The target is a bacterial DapH/DapD/GlmU-related protein, possibly a single domain of it: MFETMNHLPSEDGRIVDKGSPIVVEDDVWIGAGAILLPGVRIGRGAIVAAGAVVTKDVPAFARVGGVPATPLN

The starting antibody Fv, numbered sequentially along each chain, was: VH: EVQLQQSGPELEKPGASVKISCMASGYTSTDVDMNWVKQSNGKSLEWIGNIRPSDDITRYNQKFKDKATLTVDKSSSTAYMQLKSLTSEDSAVYYCARAGDDPGDWYNLEYWGQGTSVTVSS VL: DIVMTQSPATLSVTPGDRVSLSCRASQSNIQYVHWYQQKSHESPRLLIKYNEPTGIPSRFSGSGSGSDFTLSINSVEPEDVGVYYCQNYLGWEATFGSGTKLEIK

Co-folded model of the target and the binder:
Amino acid sequence: MFETMNHLPSEDGRIVDKGSPIVVEDDVWIGAGAILLPGVRIGRGAIVAAGAVVTKDVPAFARVGGVPATPLN
Amino acid sequence: EVQLQQSGPELEKPGASVKISCMASGYTSTDVDMNWVKQSNGKSLEWIGNIRPSDDITRYNQKFKDKATLTVDKSSSTAYMQLKSLTSEDSAVYYCARAGDDPGDWYNLEYWGQGTSVTVSS
Amino acid sequence: DIVMTQSPATLSVTPGDRVSLSCRASQSNIQYVHWYQQKSHESPRLLIKYNEPTGIPSRFSGSGSGSDFTLSINSVEPEDVGVYYCQNYLGWEATFGSGTKLEIK
């Protein structure tokens, strides 16, 4: 489980799941209680809504939410 | 500046296989996916799939899942696409393409190879 | 699963014209598109990313959201002849539009 703040501080290599690292780029906002599955990449400026379960890469500047996470309107 | 150099034209018989290469040079990152795109009749563009060089994760357009196989040789900065069981419908120009080196900007195709023409004789 | 439909299929214009090329997605939750230009006998070239209002050259601009996106050329030049494609990348898959051919006449 992955907690969040206004900007996720980058700690390269600190958010690494066994065998499939998770990559979170600059200026990403991740809502409270969001879950990122192994191997996903979250692009620059993306927004992950609270409680989302992210199963696929999130492109830069995209907004996603839900379970599983899908693009928000 | 990234440059993508593809292998030359292929003329093949139905049922054969072909392997196209795409060598990257310049500023390259192992985290930037190499994409492959089919262009039919000089217009129709179809994304075939991509491969992430750092861990060899591949993703395929469902239409091409049983047609194309994507691989990468990281030591030579060369990506490969193999097309099997060729038919006349596979006659097309095939491009490799990738995003720029800006982290997190992975999905706009800034760099393109020159294209590889594949002709399957009838 | 997403279909990107571009209209018109062919657009014939006079140099200096202001023109707009349409790209419509089959889904309404598309947040942006990228635009490519392909001149005869060349590879596609990224023209506008994230449908930003400024392209290179600056006469090109993008706009739109949801399911409707527009590429604008504020003063067409003869070298702009070619085919223009919109492209979406959602999740892990790229989808190209059907293309609009721009020609001078």

Nothing was measured in the lab, so every structure and every effect on binding described here is a computed prediction.

The first design combined heavy-chain D102N + light-chain Y50V, removing a charge from CDR-H3 and an aromatic ring from CDR-L2. The starting antibody had no reliable placement on the target, so neither old residue had known partners. The pair was predicted to bind worse than the start, and its placement was also uncertain.

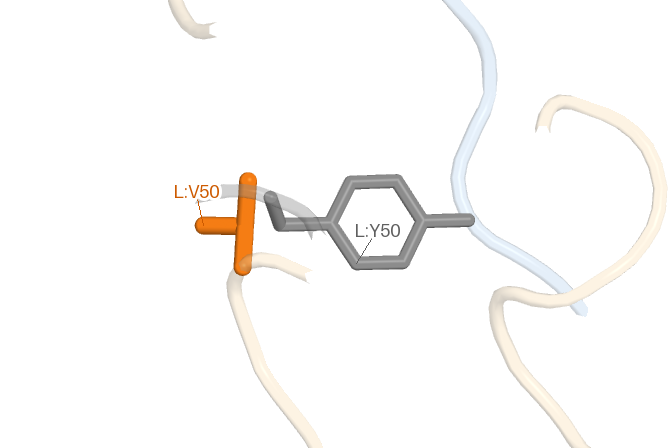
Light-chain Y50V, with the old binder laid onto the new pose and no target residue near enough to draw; close-ups show old side chains in gray, new ones in orange and target residues in blue. In every panel, a dashed line is a polar contact in that particular model; only those that persist from model to model count as bonds in the text.

Heavy-chain D31S + light-chain N29F put a small hydroxyl in CDR-H1 and a large hydrophobic ring in CDR-L1, again replacing residues with no assignable contacts. These substitutions were predicted to impair binding, and no dependable interface emerged to explain why.

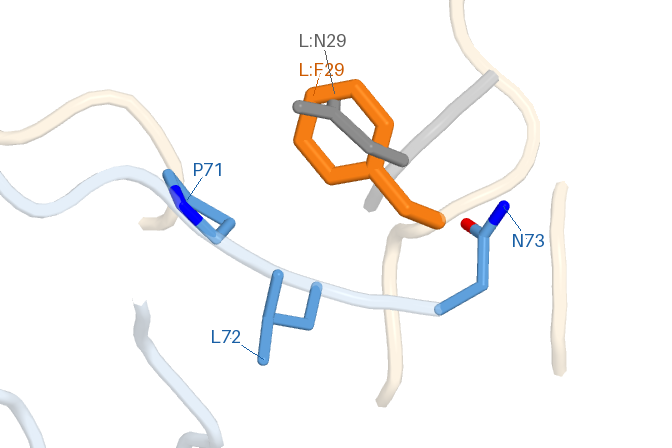
Light-chain N29F with target Pro71, Leu72 and Asn73.

Heavy-chain R52P exchanged a long, positive CDR-H2 side chain, its partners unknown, for a compact, rigid proline. The design was predicted to bind worse than the start. Its position on the target remained unresolved.

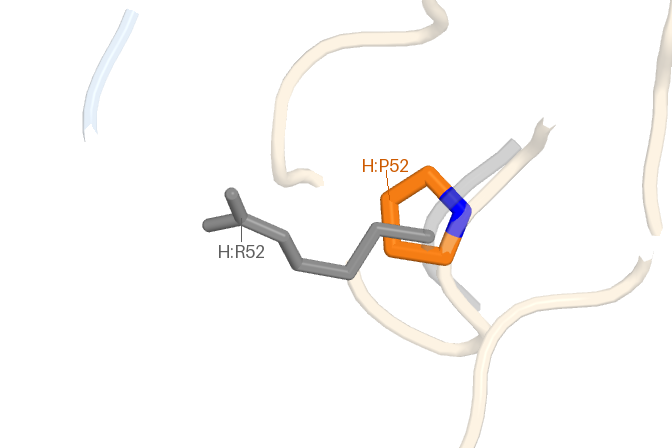
Heavy-chain R52P, with the old binder laid onto the new pose and no target residue close enough to show.

Next came heavy-chain R59N + W106E + light-chain Y32I, which removed an arginine and two aromatics, none with established contacts. Predicted binding was worse. Losing two broad packing surfaces might have mattered, but without a trustworthy complex that was only a guess.

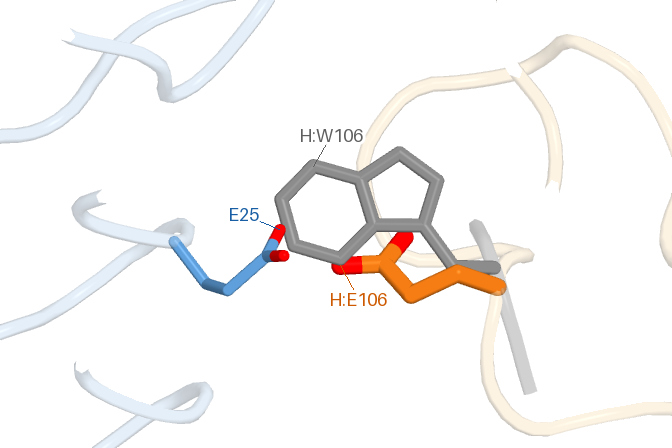
Heavy-chain W106E with target Glu25, the old binder laid onto the new pose.

Heavy-chain D33G + light-chain L90I deleted an acidic side chain in CDR-H1 and shifted a hydrophobic branch in CDR-L3. What the old residues touched could not be said. This design too was predicted to bind worse, with no settled pose to suggest a cause.

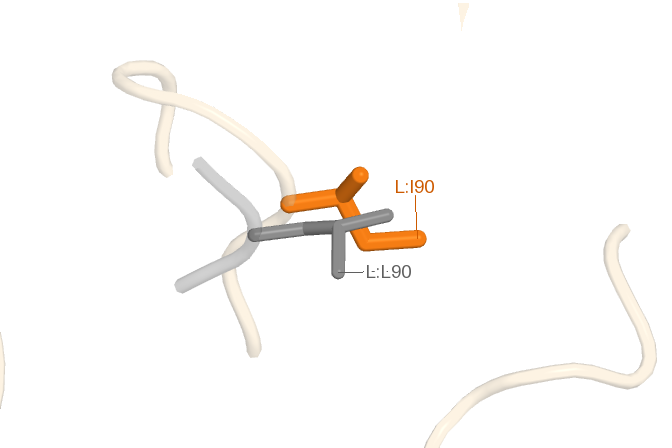
Light-chain L90I, with the old binder laid onto the new pose and no target residue within drawing range.

In heavy-chain Y107H + light-chain Y50A, two tyrosines with undefined partners gave way to smaller residues. The combination was predicted to impair binding. The docking stayed ambiguous, and the two effects could not be separated.

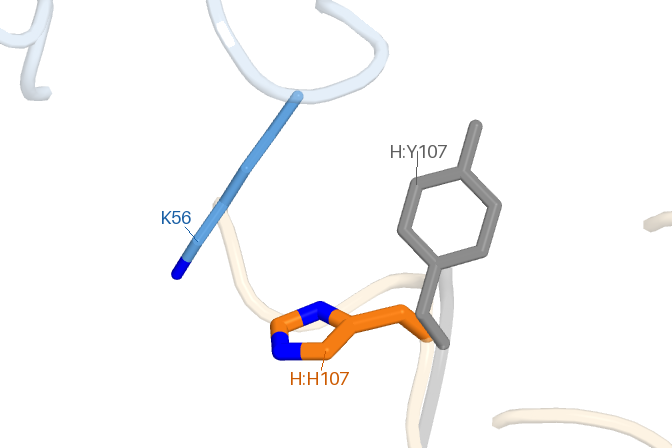
Heavy-chain Y107H with target Lys56, the old binder laid onto the new pose.

Light-chain S28K + L90F + G91A added a positive charge to CDR-L1 and bulk to CDR-L3, at sites with no defined contacts. Against the start, the design was predicted to bind worse, and it offered no credible interface to interpret.

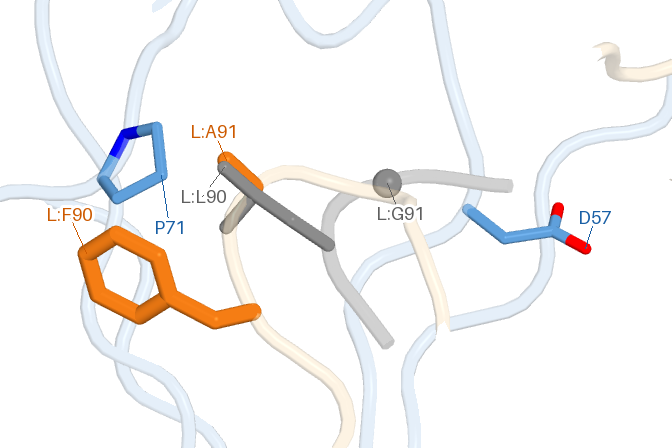
Light-chain L90F + G91A with target Asp57 and Pro71.

Heavy-chain W106Y + light-chain S28R + G91P brought in a smaller aromatic, a positive charge and a backbone constraint, where the old contacts were likewise unknown. It was predicted to bind about the same, still without a clear pose, and was not kept.

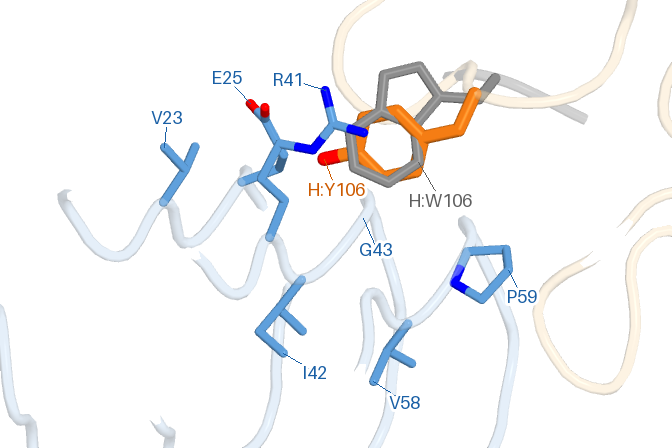
Heavy-chain W106Y with target residues including Glu25, Arg41, Ile42 and Pro59.

Heavy-chain Y107D + light-chain Y50F turned one tyrosine into an acid and took the hydroxyl off another, neither having identifiable partners. The pair was predicted to impair binding. With the complex unresolved, the starting antibody remained the best design so far.

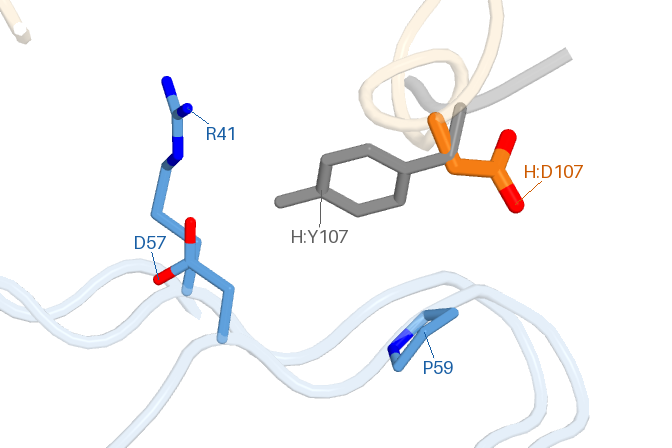
Heavy-chain Y107D with target Arg41, Asp57 and Pro59.

Heavy-chain D56L + light-chain G91L placed leucines in CDR-H2 and CDR-L3, replacing an aspartate and a glycine with no known contacts. This design was predicted to bind better and became the best design so far. The antibody now had a defined pose, in which light-chain Leu91 packed against target Pro71 while heavy-chain Leu56 made no consistent contact. A leucine offers a proline ring nonpolar surface that glycine lacks, which plausibly helped, although the two substitutions were not tested apart.

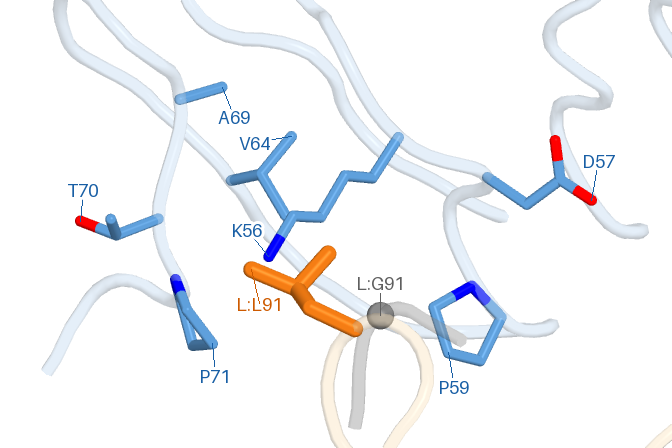
Light-chain G91L with target residues including Lys56, Asp57, Thr70 and Pro71.

On that background, light-chain L90Y enlarged the neighboring leucine, which also rested against target Pro71. The substitution was predicted to impair binding, and the pose became uncertain again. The ring may have been hard to accommodate among these particular neighbors, though no contacts showed this.

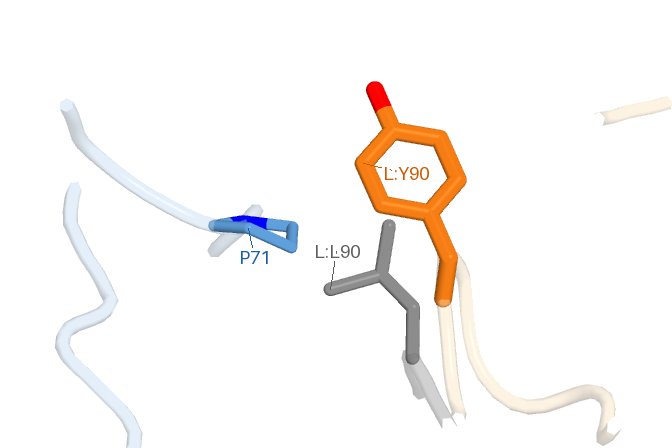
Light-chain L90Y with target Pro71.

Heavy-chain G104H + W106Y altered two CDR-H3 residues. Gly104 had grazed target Glu25, Gly43, Arg44 and Ala60, while Trp106 lay against target Glu25, Arg41, Ile42 and Gly43. The design was predicted to bind far worse than the best design so far, and no reliable pose survived. Histidine may have crowded the spot where glycine let the loop approach, or tyrosine may have covered too little of the tryptophan's patch.

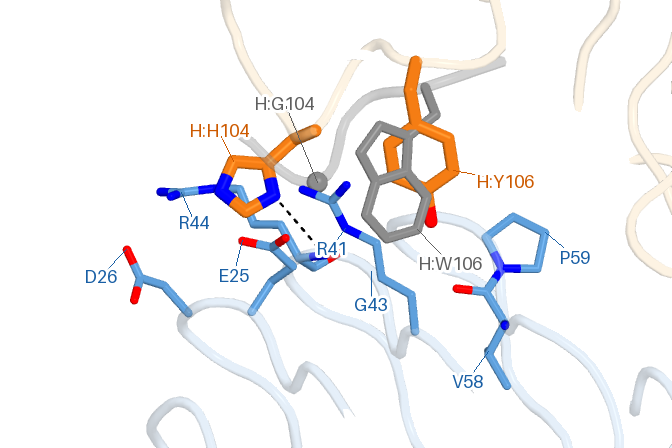
Heavy-chain W106Y + G104H with target residues including Glu25, Arg41, Gly43 and Arg44.

Heavy-chain R52P + light-chain W92N came next. Heavy-chain Arg52 had formed a salt bridge with target Asp57 but also pressed against the like-charged target Arg41, and light-chain Trp92 had packed on target Lys56 and Asp57. Together the substitutions were predicted to improve binding, and both were carried forward.

Heavy-chain Pro52 only brushed target Arg41. Light-chain Asn92 kept both of the tryptophan's partners and added a hydrogen bond to the target Asp57 backbone. Elsewhere in the heavy chain, Leu56 gained packing on target Pro21, Arg59 a hydrogen bond to the target Gly39 backbone, and Asp102 a salt bridge with target Arg44. Heavy-chain Asp31 lost its backbone hydrogen bond to target Arg41, and heavy-chain Trp106 and Tyr107 lost their packing on target Glu25 and Pro59, respectively. Relieved repulsion and the new hydrogen bonds may have outweighed the losses. Since R52P alone had been unfavorable in the starting antibody, any benefit from it seemed to depend on the other substitutions.

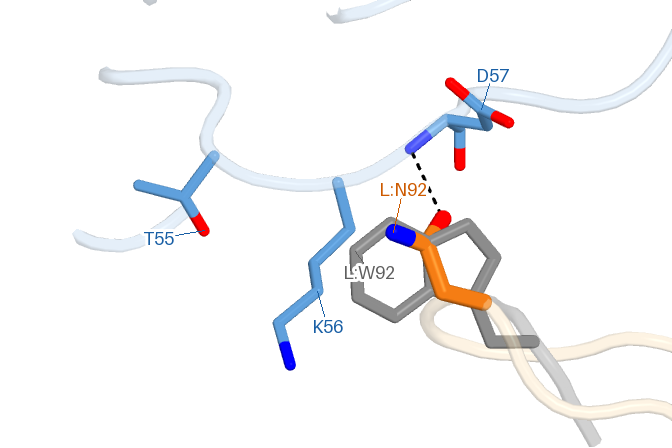
Light-chain W92N with target Thr55, Lys56 and Asp57.

In heavy-chain D33R + G104H + Y107R, the old Asp33 had a salt bridge with target Arg41, Gly104 lightly touched target Glu25, Arg44 and Ala60, and Tyr107 hydrogen-bonded to target Arg41 and Asp57. Predicted binding was far worse, and the complex lost its definition. Two new arginines at sites facing target Arg41 would be expected to repel it. G104H had also appeared in the previous large drop, though never alone.

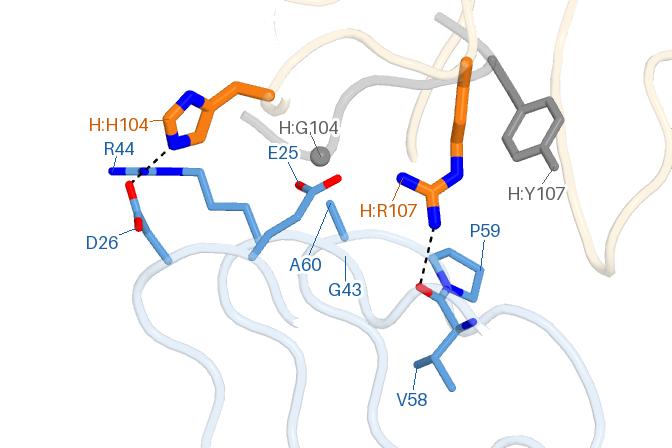
Heavy-chain Y107R + G104H with target residues including Glu25, Arg44, Pro59 and Ala60.

Light-chain N29D + Y32D introduced two acids into CDR-L1. Asn29 had packed on target Pro71, while Tyr32 lay against target Phe61 and hydrogen-bonded to the target Ala60 backbone. The design was predicted to bind far worse and had no dependable pose. Carboxylates are costly to bury against nonpolar rings, and a short aspartate probably could replace neither the tyrosine's packing nor its hydrogen bond.

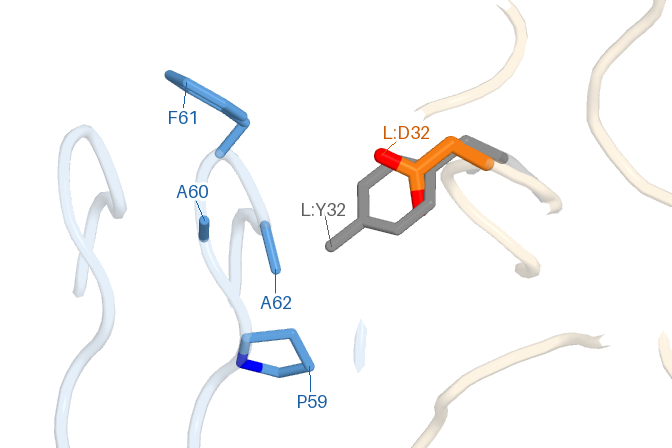
Light-chain Y32D with target Pro59, Ala60, Phe61 and Ala62, the variant laid onto the earlier design's pose.

Heavy-chain P103G + light-chain L90H changed both CDR3 loops. Heavy-chain Pro103 had packed on target Arg44 and hydrogen-bonded to it through the backbone, and light-chain Leu90 sat against target Pro71. The pair was predicted to impair binding severely, leaving the placement uncertain. Glycine may have loosened a loop that proline held in shape, and the more polar histidine may have suited target Pro71 poorly.

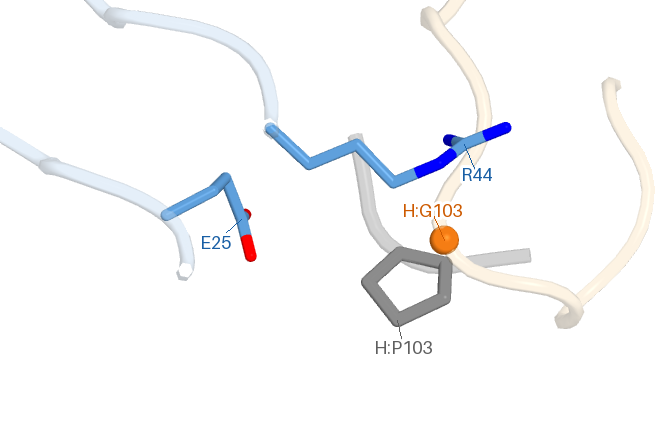
Heavy-chain P103G with target Glu25 and Arg44.

Light-chain L90Y was then tried on the background containing heavy-chain Pro52 and light-chain Asn92, where Leu90 still packed on target Pro71. This time it was predicted to improve binding, and it was kept. Light-chain Tyr90 retained the contact with target Pro71, a pairing that suits an aromatic face. Heavy-chain Pro103 and Trp106 gained packing on target Glu25 and Pro59, respectively, and light-chain Gln31 on target Arg63, while light-chain Asn92 lost its packing on target Asp57. The same substitution had thus gone both ways. Perhaps removing the bulky light-chain Trp92 had made room, or the earlier pair of substitutions had reseated the antibody.

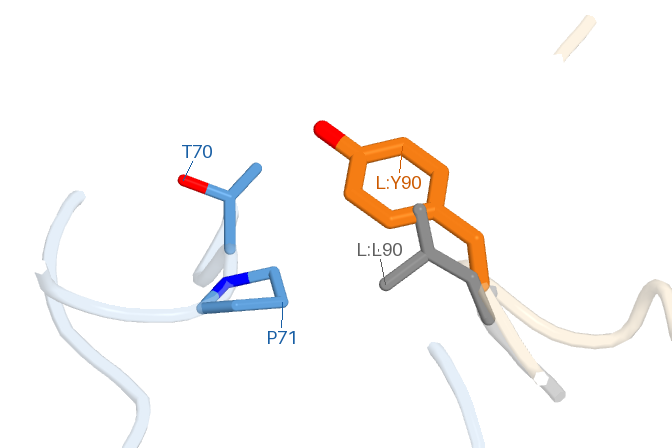
Light-chain L90Y with target Thr70 and Pro71.

Heavy-chain D55S + I57P + T58I rebuilt part of CDR-H2. Asp55 had only skimmed target Pro21, and neither Ile57 nor Thr58 made a persistent contact. The design was predicted to bind better and replaced the best design so far. Heavy-chain Ser55 now packed on target Pro21 and heavy-chain Pro57 on target Gly39, while heavy-chain Ile58 still had no steady partner. Shedding a charge and stiffening the loop may have let it settle against these small, uncharged residues, but the gain belonged to the three substitutions together.

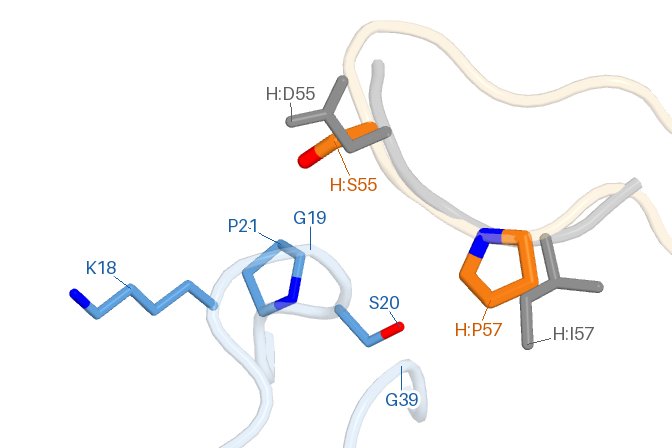
Heavy-chain D55S + I57P with target residues including Ser20, Pro21 and Gly39.

That design was the best overall, with a confidently modelled interface, and was predicted to bind far better than the start. It carried heavy-chain R52P + D55S + D56L + I57P + T58I and light-chain L90Y + G91L + W92N: VH: EVQLQQSGPELEKPGASVKISCMASGYTSTDVDMNWVKQSNGKSLEWIGNIPPSSLPIRYNQKFKDKATLTVDKSSSTAYMQLKSLTSEDSAVYYCARAGDDPGDWYNLEYWGQGTSVTVSS VL: DIVMTQSPATLSVTPGDRVSLSCRASQSNIQYVHWYQQKSHESPRLLIKYNEPTGIPSRFSGSGSGSDFTLSINSVEPEDVGVYYCQNYYLNEATFGSGTKLEIK

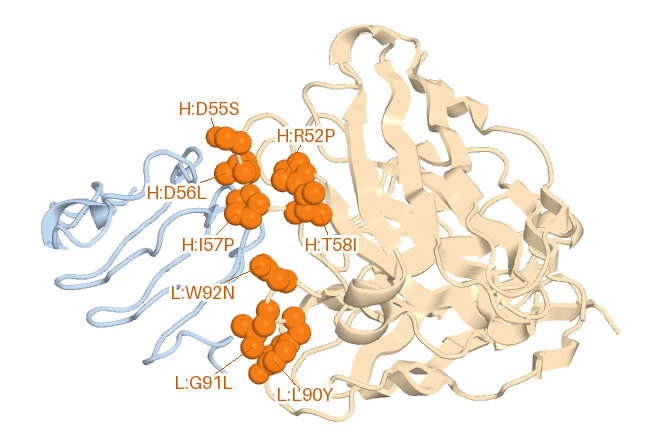
The whole final complex, with the target in pale blue, the binder in pale orange and side chains that differ from the start as orange spheres.

The predictions favored a binder that met this target's loops with acids at its arginines and uncharged surface at its rings. Heavy-chain Asp33 paired with target Arg41, and heavy-chain Asp105 with target Arg44, against which heavy-chain Asp102 and Pro103 also lay. Heavy-chain Trp106 supplied a broad aromatic face across target Arg41, Ile42, Gly43, Asp57 and Pro59. Target Asp57 drew polar partners: a salt bridge from heavy-chain Arg59, a hydrogen bond from heavy-chain Tyr107, and bonds to its backbone from light-chain Tyr89 and Asn92.

Around that center, the modelled interface favored neutral heavy-chain Ser55, Leu56 and Pro57 over target Pro21 and Gly39, and light-chain Tyr32 and Tyr50 against target Phe61. Light-chain Asn29 and Gln31 used their amides' polar character alongside packing, hydrogen-bonding to the target backbone at Pro71 and at Arg63 and Leu72, respectively. Hydrophobic light-chain Leu91 covered target Lys56 and Thr70, and light-chain Tyr90 met target Pro71, though that tyrosine was favored only once heavy-chain Pro52 and light-chain Asn92 were present.

The predictions argued against adding positive charge near target Arg41, putting acids against target Phe61 and Pro71, enlarging heavy-chain Gly104 or loosening heavy-chain Pro103, although each of these warnings came from substitutions made in combination.